Engineer: A tryptophan is the lone aromatic residue in this site, among arginines, lysines, glutamines and aliphatic side chains. The target is a DUF559 domain-containing protein from the Parcubacteria group, and the binder is an 86-residue minibinder with three helices.

Target sequence: MAKVFNKKEQIPIRKRLRNNITKSEMILWKYLKGSQMNGWKFRRQQGIGNYIVDFYCPDLKIVVEVDGLTHSEEVVFEKDEVRQEYLENLGLKVVRYNSQDIFYKINDVLEGLYNICLELSKANV

Starting binder: HIVEELKKELKKFKKVLKEFQKVKNLNAEDKKFLEDMELLFDFAQDGYDDAKKDSNIAEKALQKNIDLLIAGRKEMEKIIEEKRQQ

The predicted pose of the binder on its target:
């Protein structure tokens, strides 16, 4: 059988998902896709300027971002403010959700997001 | 070409996922992994469908999806083979 050699790509998929905010993004998308939130069409992983946003609804001009707990350093926080100001200067509403809230309080996240989107839909005249 | 790579990997992943879904004696960890793989497939399939239309999905995001699909497929194949060995 195979001899000893360098294996550097073996990060187990289960560990990658557990230590990565991608799973919380996938969970939230499950509830946003297919226009299932009141018919509002969300796009995902959208390039806007120099940023890639997690979710974007063009009709409501809303960006939804998912933040991981493991990335709450001061440097990361400051970059998030710059990112958010840039998006807001383009006329976009930016909403951020903690990935733990998505894992454990998804119904609260969805209810809150729905209410924000509903208010935005009333303002787009 | 990244959209074509994603398509090819989605086909491979789906085939293996269907076989993984047929495995009856999964332990709790593997059942949770199956749910995660179903979630990953739906997420990546939607990304492919969006990229084909006129979505502006970032190429880096599509590549991340490809990498996750490959890693997930290989782990599912490992579990399926372990069950088949008996």
């Amino acid at each position: 059988m195979a001899k000893v050699f360098n294996k550097k790509e073996q990060i187990p998929i289960r560990k990658r998902l557990r230590n990565n905010i991608t799973k919380s993004e996938m969970i939230l998308w499950k509830y946003l896709k297919g226009s299932q939130m009141n018919g509002w069409k969300f796009r995902r992983q959208q390039g806007i300027g120099n940023y890639i946003v997690d979710f974007y609804c063009p009709d409501l001009k809303i960006v939804v971002e998912v933040d991981g707990l493991t990335h709450s350093e001061e440097v990361v926080f400051e970059k998030d403010e710059v990112r958010q100001e840039y998006l807001e200067n383009l006329g976009l509403k930016v909403v951020r959700y903690n990935s733990q809230d998505i894992f454990y309080k998804i119904n609260d996240v969805l209810e809150g997001l729905y209410n924000i989107c509903l208010e935005l839909s009333k303002a787009n005249v | 070409h990244i959209v074509e790579e994603l398509k090819k990997e989605l086909k491979k992943f789906k085939k293996v996922l269907k076989e993984f879904q047929k495995v009856k004696n999964l332990n709790a960890e593997d059942k949770k992994f199956l749910e995660d793989m179903e979630l990953l497939f739906d997420f990546a399939q939607d990304g492919y469908d969006d990229a084909k239309k006129d979505s502006n999905i970032a190429e880096k995001a599509l590549q991340k999806n490809i990498d996750l699909l490959i890693a997930g497929r290989k782990e599912m194949e490992k579990i399926i083979e372990e069950k088949r060995q008996q």

How do the two fit together?

Analyst: Every structure and binding outcome here is computed, with no measurement behind it. On binder helix 2, L39, L40 and F43 gather around target M26, and F43 also reaches target W29 and R44. Binder E29, D30 and E75 form salt bridges with target R14, while D36 pairs with target K23 and D46 with target K33. Helix 3 and the preceding loop meet target I13, T22, Q45 and I52. Each binder mutant is compared with the reference, the best design so far.

Engineer: What does A44Y do in helix 2?

Analyst: It is predicted to be harmful. A44 has no consistent contact with the target, and with tyrosine there the binder cannot be placed reliably. The ring may simply lack room at this position.

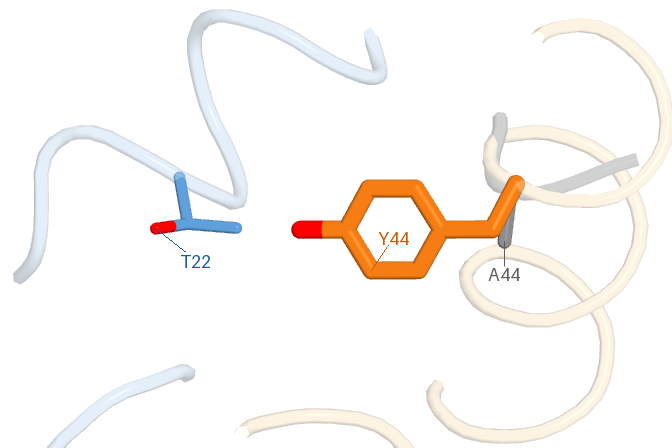
Binder substitution A44Y beside target T22, with the old side chain gray, the new one orange and the target blue. These views use one predicted model apiece and draw its polar contacts as dashes; the text goes by what most predictions agree on, which may be fewer bonds.

Engineer: And M37F+G47D, on the same helix?

Analyst: Predicted binding is essentially unchanged, so the reference stays. F37 rests against target L17, which methionine only grazes, and D47 forms a salt bridge with target R44. However, hydrogen bonds disappear between the F43 backbone and target R44, and between D46 and target W29. The gains and losses may cancel.

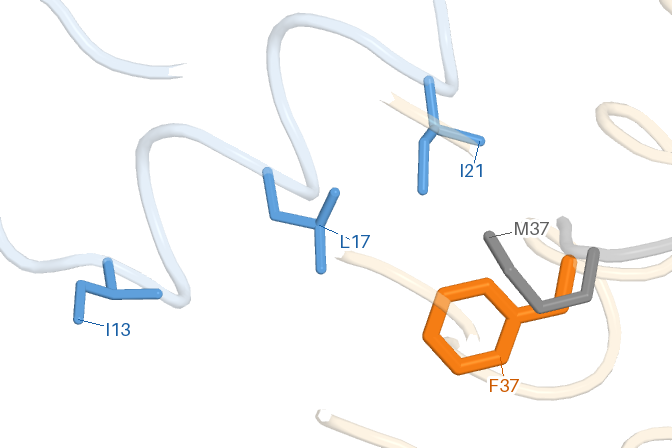
Binder M37F with target I13, L17 and I21.

Engineer: How about N56G, in the loop before helix 3?

Analyst: It is favored by the calculation and becomes the reference. Asparagine and glycine both just brush target Q45, Q46 and G47, but nearby, binder I57 now lies against target Q45 and K60 against target I52. Removing the asparagine plausibly lets this stretch settle onto the target's strands.

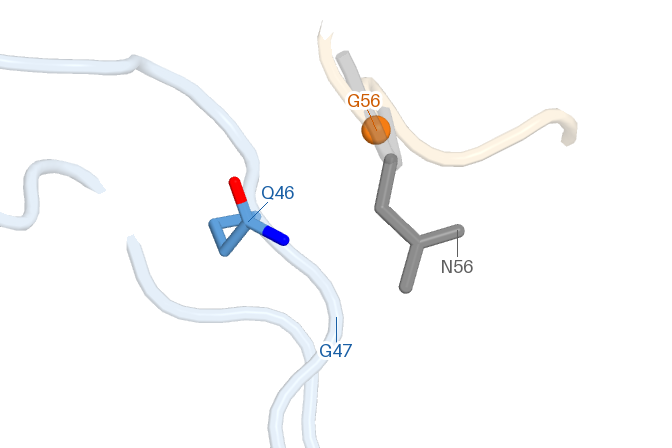
Binder N56G near target Q46 and G47.

Engineer: What comes of L40V+S55A, in helix 2 and that loop?

Analyst: The mutant is inferior by the score and is dropped. Valine keeps leucine's contact with target M26, and alanine skims target R43 and Q46 as serine does. The contacts explain neither the decline nor which substitution causes it.

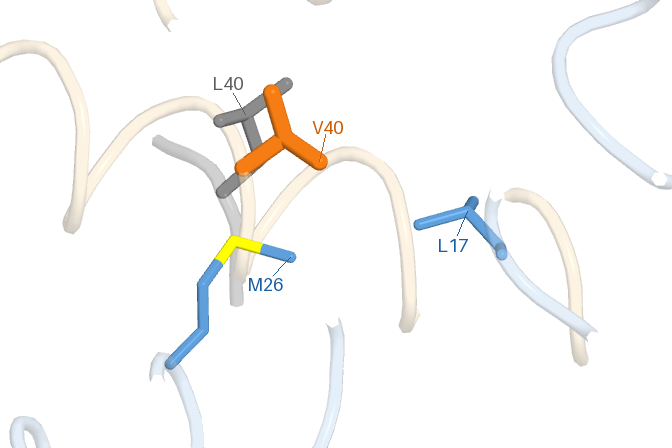
Binder L40V with target L17 and M26.

Engineer: Take K60E+N65K, both in helix 3.

Analyst: Predicted binding is greatly reduced. In the reference, K60 leans on target I52 and N65 lightly meets target R44 and Q45; the mutant has no dependable bound arrangement. A lysine near that arginine could be repelled, and glutamate offers the isoleucine less hydrocarbon than lysine does. Either substitution could be responsible.

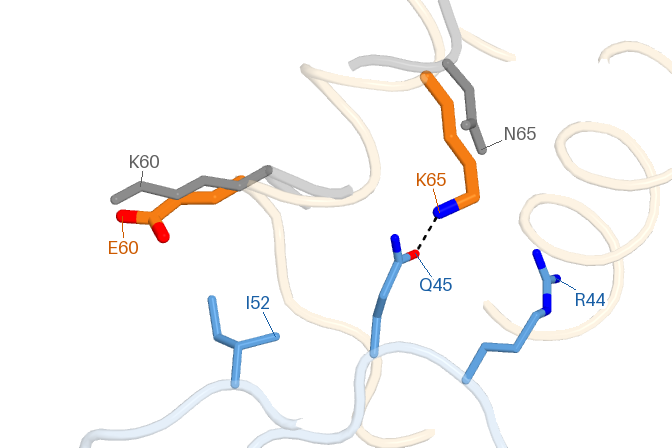
Binder K60E+N65K with target R44, Q45 and I52.

Engineer: How does D36T+F43Y fare in helix 2?

Analyst: It is strongly disfavored by the calculation, and the binder's placement becomes uncertain. D36 ordinarily touches target L17 and pairs with target K23, a salt bridge that threonine cannot make. F43 nestles among target M26, W29, R44 and Q45, where an added hydroxyl might be crowded or buried without a partner. The two effects cannot be separated here.

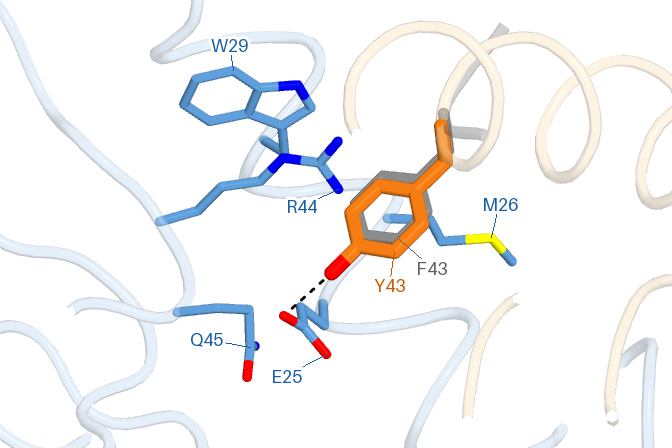
Binder F43Y among target E25, M26, W29, R44 and Q45.

Engineer: What about L68T+E75Y, along helix 3?

Analyst: It is predicted to be harmless, though without a gain worth keeping. Y75 still contacts target I13 and replaces the salt bridge to target R14 with packing and a hydrogen bond. The binder shifts, moving the faint contacts of position 68 from target I13, R16 and T22 to L17, N20 and I21. Binder F33 leaves target I13 for L17, which A71 also reaches, and F43 picks up target I21. This hydrophobic patch seems to accept more than one arrangement.

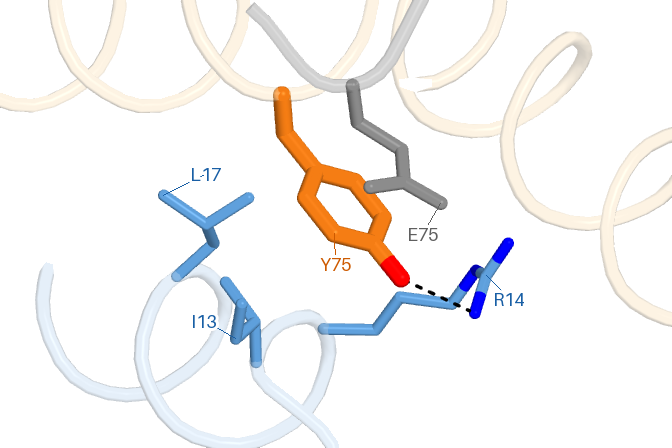
Binder E75Y with target I13, R14 and L17.

Engineer: And L40V+A71W, spanning helices 2 and 3?

Analyst: The mutant is about level by the score and is not retained. V40 stays on target M26. W71 lies against target K15 and R16, whereas alanine meets target I13. Meanwhile F33 loses its packing with target I13 and R14, and E75 with target I13, so the large ring appears to trade one set of contacts for another.

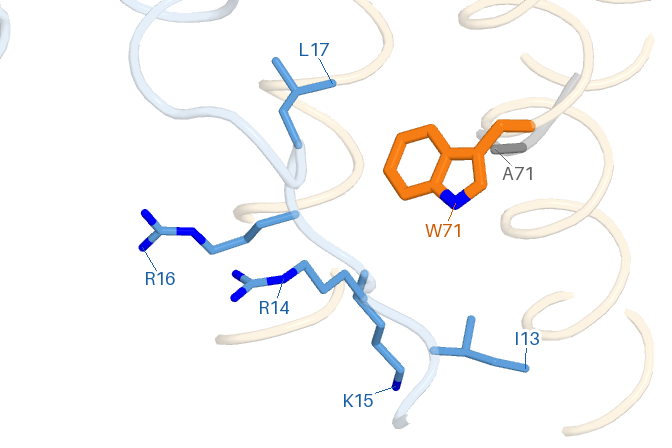
Binder A71W alongside target I13, R14, K15, R16 and L17.

Engineer: What happens with F43L+I57V, in helix 2 and the following loop?

Analyst: It is predicted to be very harmful, and no trustworthy complex emerges. Leucine lacks the broad, flat ring that F43 sets among target M26, W29, R44 and Q45, while valine shortens a side chain resting on target Q45. Both mutants that replace F43 fare badly, which suggests a need for phenylalanine, although each carries a second substitution.

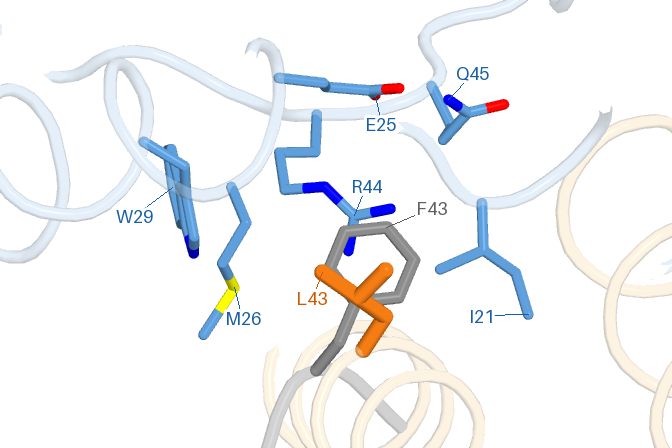
Binder F43L among target I21, E25, M26, W29, R44 and Q45.

Engineer: Consider I2V+N65Q, in helices 1 and 3.

Analyst: Predicted binding is improved, and both join N56G in the reference. Position 2 makes no lasting target contact in either form. Q65 only grazes target R44, where asparagine grazes target R44 and Q45. These contacts do not account for the gain, and neither substitution can take the credit alone.

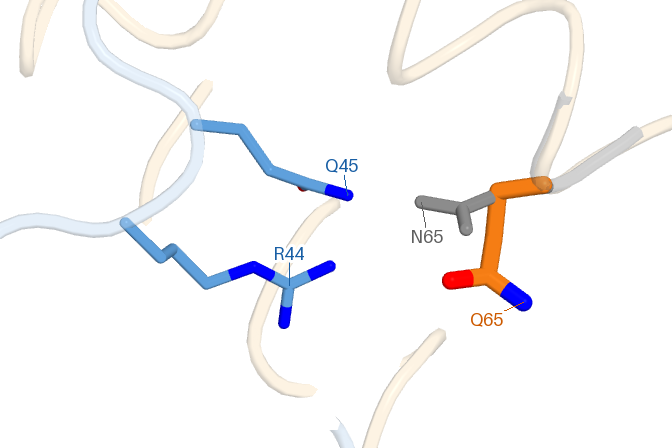
Binder N65Q near target R44 and Q45.

Engineer: How does G47W+L68E, in helices 2 and 3, compare?

Analyst: It is far inferior by the score. W47 presses on target R44 and Q45, where glycine hardly reaches, and E68 swaps leucine's contact with target T22 for a salt bridge to target R16. The binder moves, and its D46 and D50 gain polar links to target R44. But backbone hydrogen bonds from E29 to target R14 and from F43 to target R44 vanish, as does D36 packing against target K23. The new contacts probably cost the binder a better overall fit.

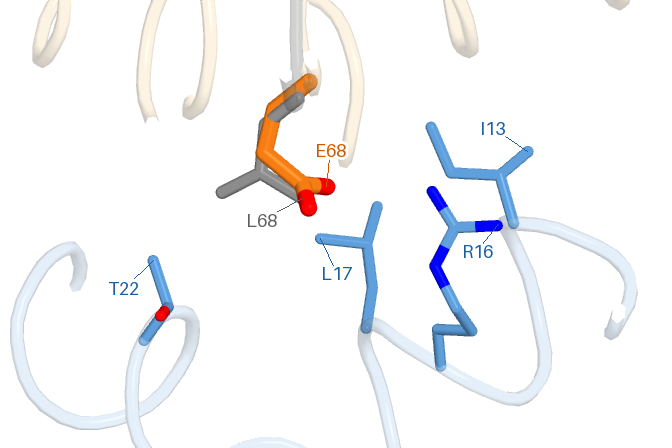
Binder L68E with target I13, R16, L17 and T22.

Engineer: What does F13N do in helix 1?

Analyst: The calculation is indifferent, and the reference stands. Neither side chain has a steady hold on the target. Elsewhere, binder K32 gains contact with target R18, and F33 and L40 with target L17, while D36 loses packing with target K23 and L68 with target T22. These indirect changes seem to balance.

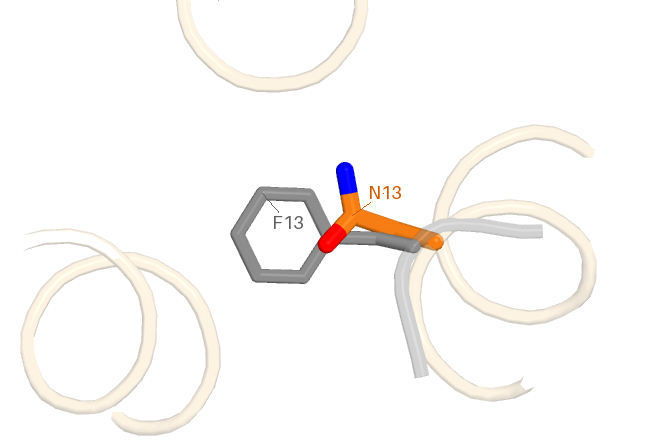
Binder F13N, with no target residue close enough to draw.

Engineer: And L40V+A58V, in helix 2 and the loop?

Analyst: Predicted binding is much the same, so neither is kept. V58, like alanine, touches target I52 and shares a backbone hydrogen bond with target Q45. V40 remains on target M26, and L68 moves from target T22 to I13. With L40V tolerated in two pairings, suspicion for the earlier decline falls more on S55A or that particular combination.

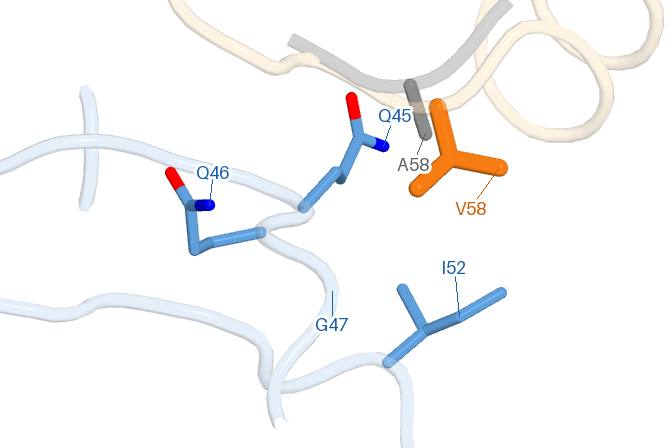
Binder A58V with target Q45, Q46, G47 and I52.

Engineer: What about L68I by itself?

Analyst: It is predicted to be harmless but no help, and leucine stays. Isoleucine only brushes target I13, R16, L17 and T22, where leucine sits against that threonine. Binder Q65 gains a hydrogen bond to target R44, while D36 loses contact with target L17 and K60 with target I52. Close packing at position 68 appears dispensable.

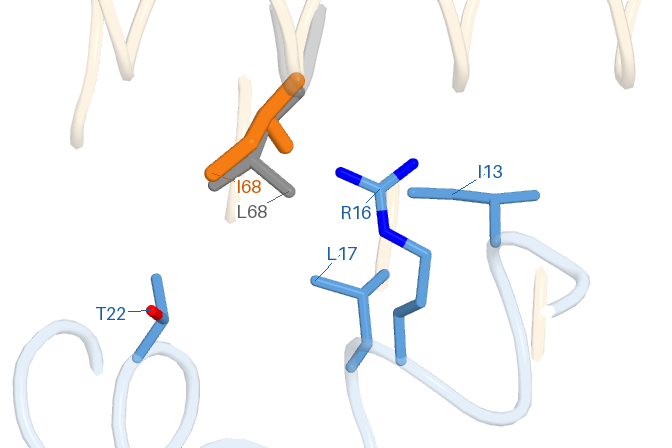
Binder L68I with target I13, R16, L17 and T22.

Engineer: Take K24T+I79T, in the loop after helix 1 and late in helix 3.

Analyst: This mutant is superior by the score and becomes the reference. Position 24 has no stable target contact either way. T79 hydrogen-bonds to target R14, which isoleucine scarcely reaches. Binder E29 gains a salt bridge to target R18 and gives up its backbone hydrogen bond to target R14; I57 also comes off target Q45, and L68 off target T22. A hydroxyl suits arginine's polar tip and may explain the gain, but a contribution from K24T cannot be excluded.

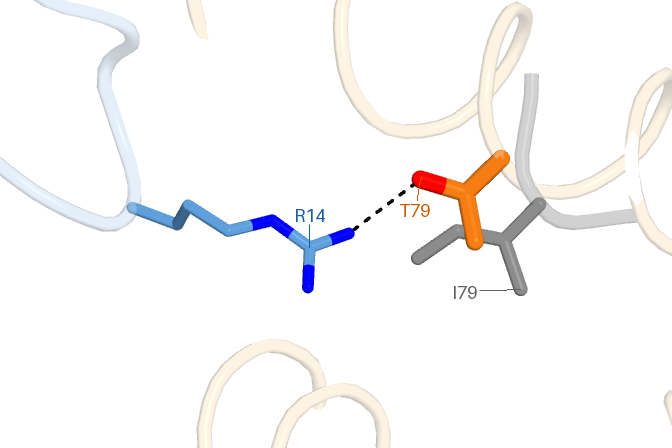
Binder I79T beside target R14.

Engineer: How does E9Q fare in helix 1?

Analyst: Predicted binding is effectively unchanged, and it is not carried forward. Neither residue engages the target consistently, so this charge seems to matter little to the interface.

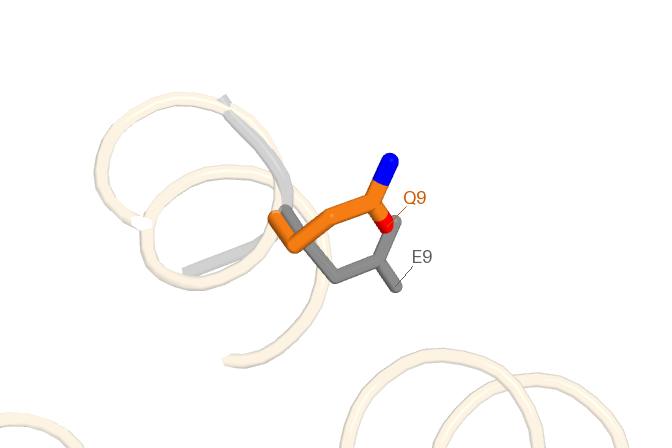
Binder E9Q, with no target residue near enough to show.

Engineer: And G47A+G56Y, in helix 2 and the loop?

Analyst: It roughly ties by the score, leaving the reference in place. A47 skims target R44 as glycine does. Y56 lies against target R43 and Q46, replacing glycine's faint contacts. Since tyrosine is tolerated here, the benefit of N56G is unlikely to rest on a flexibility only glycine can provide.

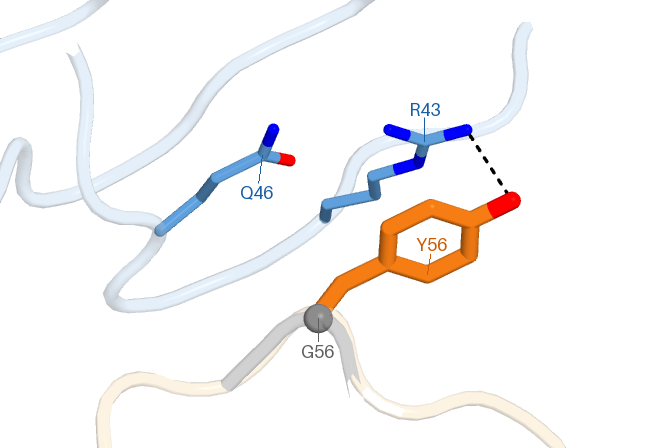
Binder G56Y with target R43 and Q46.

Engineer: Which design comes out best overall?

Analyst: The one carrying I2V+K24T+N56G+N65Q+I79T. Its predicted binding is greatly improved over the start, and its interface is modelled with confidence.

Final binder: HVVEELKKELKKFKKVLKEFQKVTNLNAEDKKFLEDMELLFDFAQDGYDDAKKDSGIAEKALQKQIDLLIAGRKEMEKTIEEKRQQ

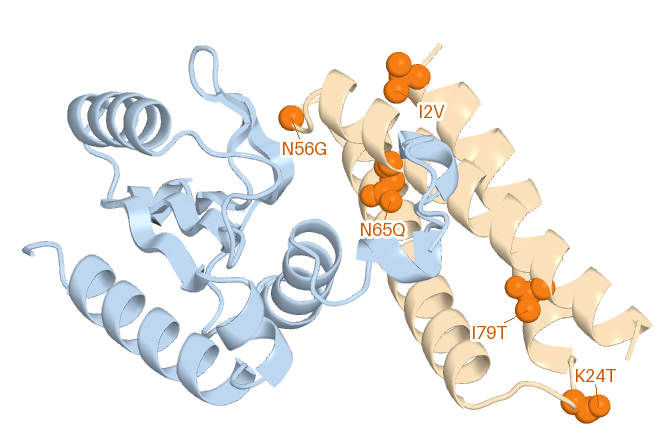
The whole final complex, with the target pale blue, the binder pale orange and side chains that differ from the start as orange spheres.

Engineer: So what does this target want from a binder?

Analyst: The predictions favor a hydrophobic center on helix 2: phenylalanine at 43 against target M26, W29 and R44, aliphatic residues at 39 and 40 on target M26, and F33 on target I13 and R14. Around it they favor acids facing the target's basic residues, with E29 at target R18, D30 and E75 at target R14, D36 at target K23 and D46 at target K33. Several of these are never varied, so their roles are inferred from contacts alone. Target R14 also accepts neutral hydrogen-bond partners, such as threonine at 79 or tyrosine at 75.

Near the target's strands, the favored design has glycine in place of asparagine at 56, a small hydrophobic residue at 58 whose backbone bonds to target Q45, lysine at 60 and glutamine at 65. The predictions argue against tyrosine at 44 and against L40V+S55A. They argue most strongly against the pairs that replace F43, the charge changes of K60E+N65K, and tryptophan at 47 combined with glutamate at 68.